# Residue replacements in a nanobody against adenylate kinase

The target is adenylate kinase from a flowering plant (Pentapetalae), an enzyme that interconverts adenine nucleotides. The site spans several helices and loops, mixing charged side chains with hydrophobic ones.

Target sequence: MFTCLLIGGPGSGKGTQCAKIVETFGHVHLSAGELLRRELISNSECAAMILNTIKEGKIVPSEVTVKLIQKEMESIDNHKFLIDGFPRNEENRKAFEKIIRADPDVVLFFDCPEEEMVKRVLNRNEGRVDDNKETVKKRLEVFYASHLPVINYYSQKGKLYKIEAVGTEDEIFERVRPVFAAFEV

Starting nanobody (VHH): EVQLVESGGGLVQAGGSLRLSCAASGFNVSSYAMDWYRQAPGKQRVVVASISKDDKTLYSNSVKGRFTISRDNAKNTVYLQMNSLKPEDTAVYYCAADRDEDYYEIYIYWGQGTQVTVSS

The predicted pose of the binder on its target:
Amino acid sequence: MFTCLLIGGPGSGKGTQCAKIVETFGHVHLSAGELLRRELISNSECAAMILNTIKEGKIVPSEVTVKLIQKEMESIDNHKFLIDGFPRNEENRKAFEKIIRADPDVVLFFDCPEEEMVKRVLNRNEGRVDDNKETVKKRLEVFYASHLPVINYYSQKGKLYKIEAVGTEDEIFERVRPVFAAFEV
Amino acid sequence: EVQLVESGGGLVQAGGSLRLSCAASGFNVSSYAMDWYRQAPGKQRVVVASISKDDKTLYSNSVKGRFTISRDNAKNTVYLQMNSLKPEDTAVYYCAADRDEDYYEIYIYWGQGTQVTVSS
């Protein structure tokens, strides 16, 4: 089993690079957000709990998210996984280690200067009405506050690979490729 | 300021059709996951349809094949086309936006809701 965790803030290009990794190396893309959304629409008891948590303005319990990831991983024959949108904080990281009972093989961090991320978000033609510099900067502050302890943890374990997420999509992918080539024979 | 305003609800006979509209302001509907929820009397609010930023759609089993979610980015509006309506579809329908699709913070912005009543 191979597991790669993806970390990157809004405007970092994480989604584009995820698609390129899947296309090039054949990893199975697991999106925590998509798994949560699929669970919500299923109207299960778990979905009811998730909805109540969200209505109270609380974050979905990490164990719920990790169990959804585990269930999807167990249902798939190809065990080369690329996990997107997770972990977001220390609680997520601890729950992953407790439930999956294994460290990830790779943690990719798409490192992009704040001003470049702000520029990319504002220039996407997606949000001129509600995407302003102040709102995007606040999203980035939340991102770093929650993710930095996770990044530091995996850096100290030698699992973190920082990708300079500046330049074209192809230039960035050429920095990603060697990380995955080292794990593919 | 984010606002979602639903319209198009009303009284309809079983087997009939309605089209709900959700006009958004304060953000672009193209930039967020957009959902339709419903809440029947005495029941919990549940998701019935969802459309991602990439136009991927999901439907609950109770509405699959009968309801269609779509959006018009030029009008900044999300729609729910409801066909073959049944009395169990009677509910208040809410438009919702997930502000942070990357799940860094889960915020759902709600509309006021529009009543749909399906008579037998």

Every structure and outcome here comes from computation, and no affinity has been measured. Numbering runs sequentially along each chain and follows no antibody scheme. Each round is compared with its parent, the best design so far.

## Round 1: Y103H

In the binder's CDR3, Y103 rests against target L36 and R88, and its backbone hydrogen-bonds to R88. Histidine here is predicted to be neutral, so the parent stays. The pose shifts, and H103 hydrogen-bonds to target S31 and meets target D84, perhaps offsetting the lost contacts.

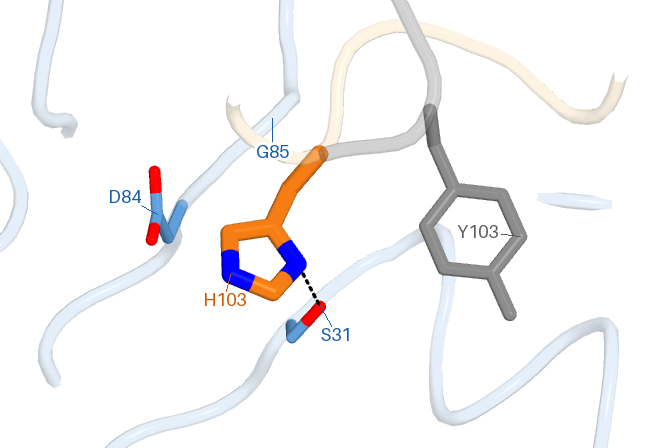
Y103H beside target S31, D84 and G85, with the old side chain gray, the new one orange and target residues blue. Throughout, dashed lines are the polar contacts of just the one model drawn; some don't hold up in repeat predictions, and the text doesn't count them.

## Round 2: Y32K + Y103T

Binder Y32, in CDR1, has no steady partner, whereas Y103 touches target L36 and R88. The pair is expected to make no real difference and is dropped. In a shifted pose, K32 also lacks a partner and T103 only grazes R88. A new contact between framework V47 and target L40 may compensate.

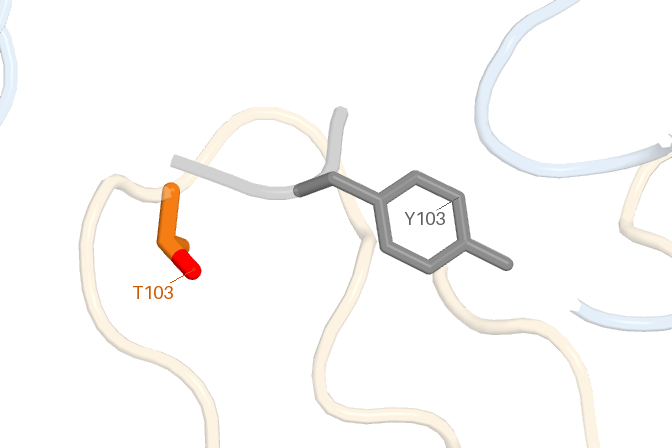
Y103T, with no target residue near enough to draw.

## Round 3: N28T + Y104G

CDR1's N28 hydrogen-bonds to the backbone of target E126, and CDR3's Y104 lies against target F143 and H147. By the model, binding is about as likely as before, and the parent stands. Both new residues make only glancing contacts, but binder Y103 now reaches F143, possibly covering for the missing ring.

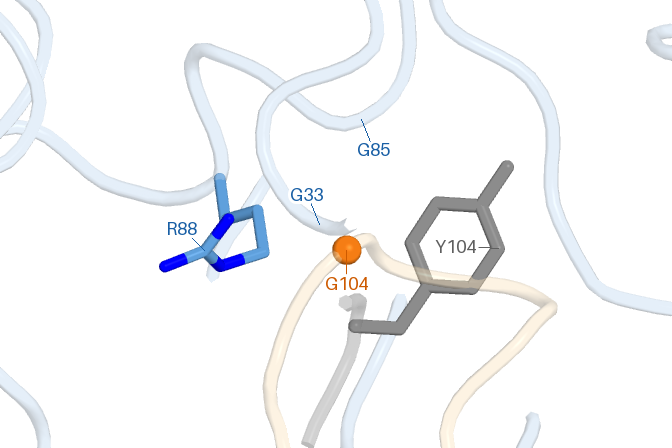
Y104G near target G33, G85 and R88.

## Round 4: S30H

S30, in CDR1, has no lasting target contact. Its replacement is predicted to be neutral and is not kept. H30 finds no partner either, while binder N28 loses its hold on target E126, suggesting that this contact is dispensable.

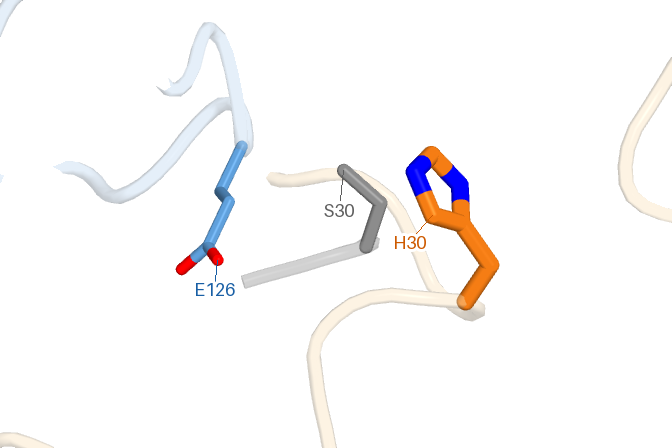
S30H with target E126.

## Round 5: D102Y + Y103Q

In CDR3, D102 skims target G85 and R88, while Y103 contacts target L36 and R88. Predicted binding is essentially unchanged, so the parent remains. Y102 sits loosely near target R139 and F143. Q103 touches target G33 and L36 and hydrogen-bonds to R88, apparently doing much of the old tyrosine's job.

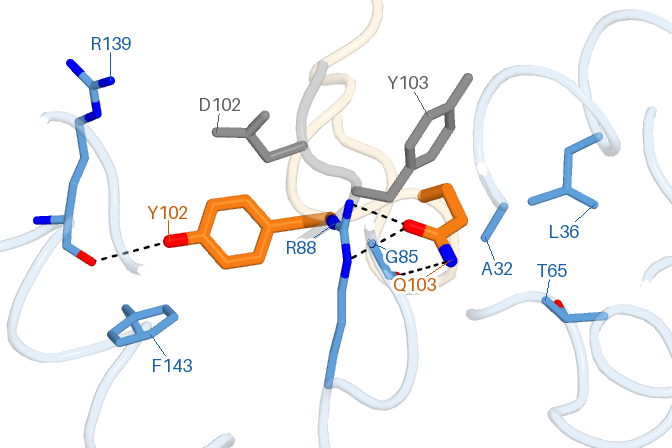
D102Y + Y103Q among target L36, R88, R139 and F143.

## Round 6: N28T + Y103F + Y104G

Binder N28 meets target E126, Y103 meets target L36 and R88, and Y104 meets target F143 and H147. The combination is expected neither to help nor to hurt, and is set aside. The pose shifts, F103 settles against target P10 and F143, and T28 and G104 make little contact. One ring again seems to substitute for another.

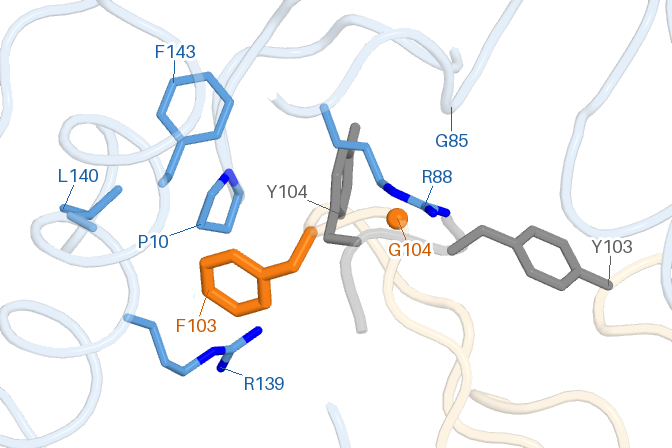
Y103F + Y104G near target P10, G85, R88 and F143.

## Round 7: A33W + Y104Q

CDR1's A33 just reaches target R37, while CDR3's Y104 leans on target F143 and H147. This pair is predicted to be beneficial and is carried forward. W33 lies against target E34 and R37, whereas Q104 only brushes the region around target G85 and R88. A broad indole suits arginine's flat guanidinium group, a plausible source of the gain, although neither replacement is tested alone.

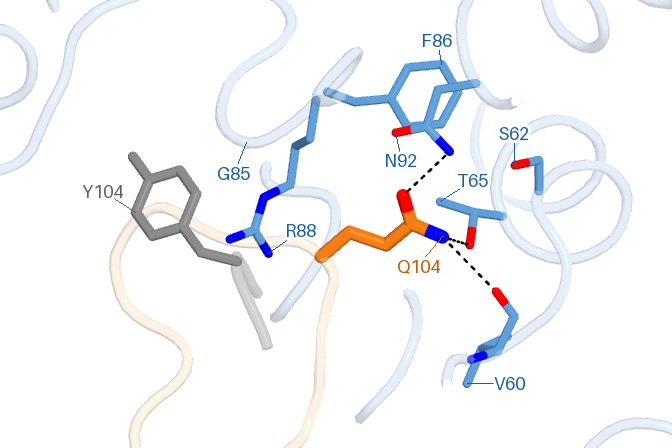
Y104Q near target V60, T65, G85, R88 and N92.

## Round 8: R99L + Q104G + E105R

Within CDR3, R99 sits near the like charges of target R128 and R139, Q104 makes only light contacts, and E105 touches target I59. The variant is more likely to bind, by the model, and becomes the parent.

In a shifted pose, L99 grazes R128, G104 has no steady partner and R105 keeps the I59 contact. Binder W33 also reaches target G33. Reduced repulsion or glycine's flexibility could contribute, but the effects cannot be separated.

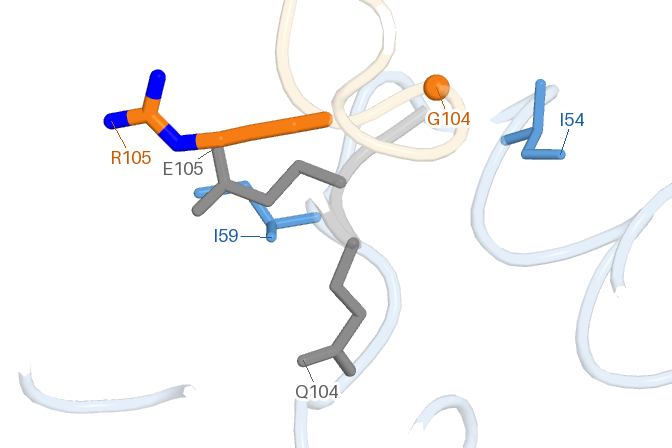
Q104G + E105R with target I54 and I59.

## Round 9: N28T + W33T

In CDR1, N28 now hydrogen-bonds to the backbone of target N125 and touches target G127, while W33 covers target G33, E34 and R37. The pair is predicted to weaken binding greatly and is discarded. The pose moves, leaving T28 scarcely touching target R128 and T33 just reaching R37. Losing the indole is the likelier cause, since N28T appears in neutral combinations on an earlier parent.

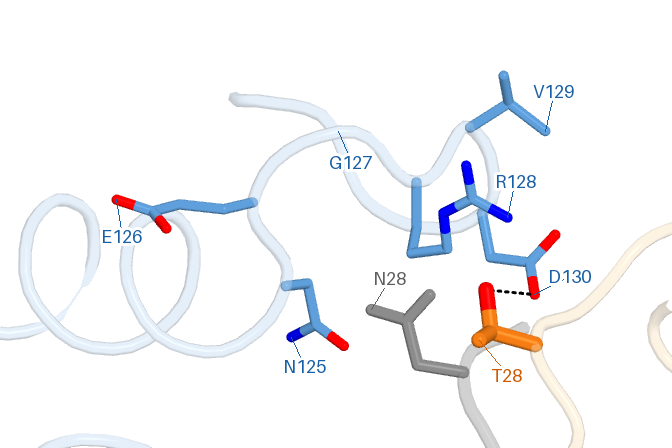
N28T beside the target stretch from N125 to D130.

## Round 10: D98L + Y103H

CDR3's D98 forms a salt bridge with target R37, and Y103 now hydrogen-bonds to the backbone of target G85. Together the replacements are expected to help, and both enter the parent.

L98 hydrogen-bonds to R37 through its backbone. H103 does likewise with target N89 and touches target V142. Binder D100 gains a salt bridge with target R88, although binder D35 loses its bridge to R37. A better-seated CDR3 may outweigh the lost charge pairs. Y103H alone is neutral in round 1, so any contribution from it probably depends on context.

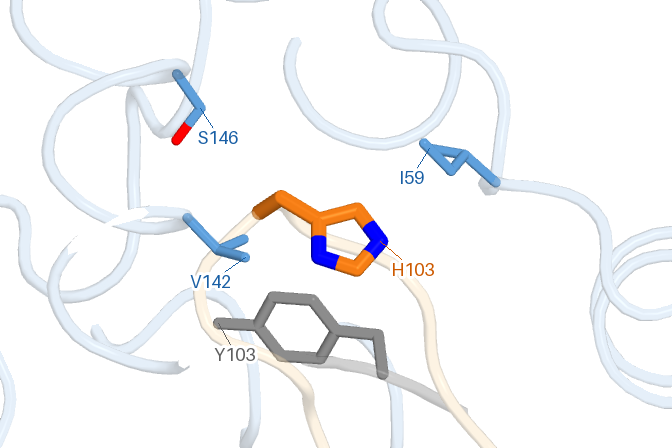
Y103H with target I59, V142 and S146.

## Round 11: L99R

L99, in CDR3, makes only slight contact with target R128. Restoring arginine is predicted to strengthen binding, and the change is kept. R99 lies against R128 despite their like charges. Binder W33 trades target E34 for L40, and CDR2's S50 and S52 engage target R37.

Arginines can stack their flat ends, which may offset the repulsion. The result also cautions against crediting R99L for the gain in round 8.

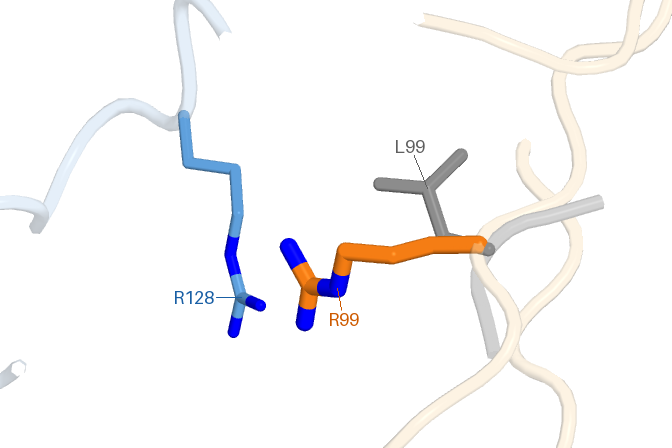
L99R beside target R128.

## Round 12: R99K + D102G

Binder R99 rests on target R128, while D102 touches target P10 and forms a salt bridge with target R139. The pair is predicted to be deleterious, so the parent stays. K99 keeps the like charge without the close packing, G102 merely skims target R88, and binder E101 loses its bonds to R88 and R128. Lost salt bridges are a likely reason, though either replacement could be responsible.

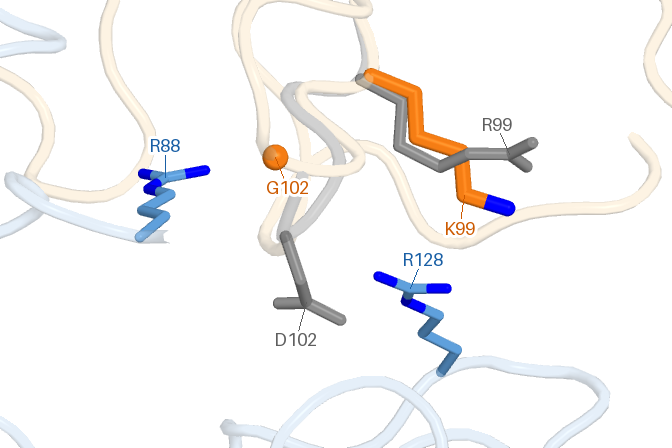
R99K + D102G with target R88 and R128.

## Round 13: S50R

CDR2's S50 hydrogen-bonds to target R37. With arginine here, the nanobody is far less likely to bind, by the model, and the change is rejected. No reliable pose emerges, so contacts cannot explain the result. A long, positive side chain might both crowd and repel R37.

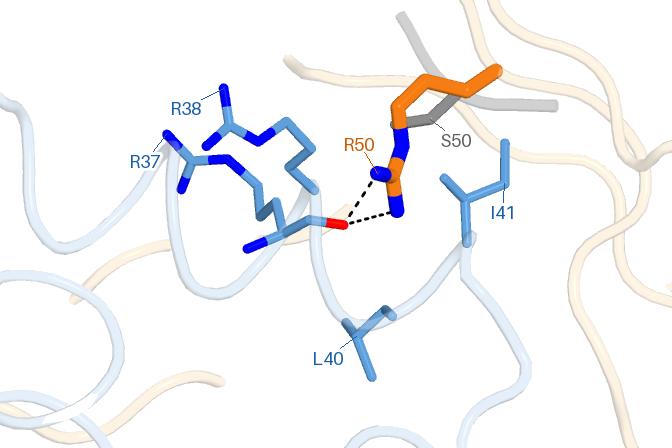
S50R near target R37, R38, L40 and I41.

## Round 14: S31D + E101R

CDR1's S31 hydrogen-bonds to the backbone of target E126. CDR3's E101 pairs with target R128 and bonds through its backbone to target R88. These replacements are expected to hurt badly and are not kept.

D31 lies near the negative charges of target D130 and D131, and R101 has no steady partner. Binder W33 loses target L40, and binder S50 and S52 lose target R37. Both new charges appear ill matched to their surroundings.

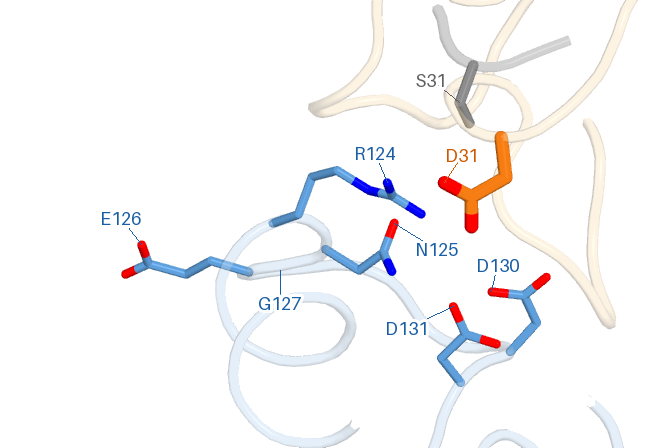
S31D near target E126, D130 and D131.

## Round 15: S31K + E101W

Binder S31 again starts at target E126, and binder E101 at target R88 and R128. The prediction is strongly deleterious, leaving the parent in place. K31 touches E126 without the hydrogen bond, and W101 keeps the backbone bond to R88 but cannot form the salt bridge. The same contacts with target L40 and R37 vanish. A new bridge from binder K56 to target E34 apparently cannot make up for these losses.

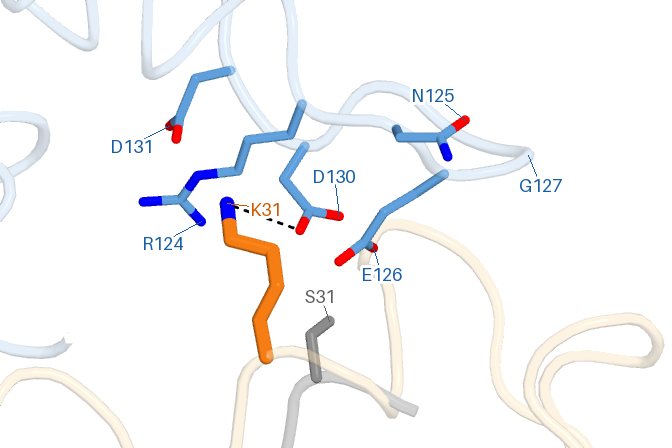
S31K near target E126, D130 and D131.

## The final design: A33W + D98L + Y103H + Y104G + E105R

The best design comes from round 11. By the model, it is far more likely to bind than the starting nanobody, and its interface is predicted with confidence.

Final sequence: EVQLVESGGGLVQAGGSLRLSCAASGFNVSSYWMDWYRQAPGKQRVVVASISKDDKTLYSNSVKGRFTISRDNAKNTVYLQMNSLKPEDTAVYYCAALRDEDHGRIYIYWGQGTQVTVSS

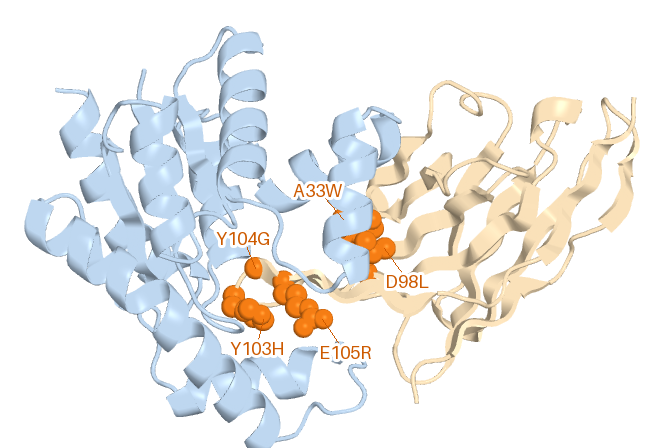
The final complex, with the target pale blue, the binder pale orange and side chains that differ from the start as orange spheres.

## What this target wants

Around target R37, the predictions favor a large aromatic at binder position 33 and a small hydrogen-bonding residue at 50, supported by binder S52 and L58. Binder Y37, V47, I106 and I108 cover the target's hydrophobic L40, I41, L51 and I54, though these positions are untested.

In CDR3, the predictions favor acidic side chains at 100, 101 and 102, facing target R88, R128 and R139 respectively. Arginine is preferred to leucine at 99, despite the neighboring positive charge. Positions 103 and 104 tolerate several replacements and need not be tyrosine. In CDR1, serine at 31 suits the backbone of target E126.

The predictions argue against arginine at binder position 50. On the evidence of paired replacements only, they also favor avoiding a small residue at 33, a charge of either sign at 31, and loss of the acids at 101 and 102.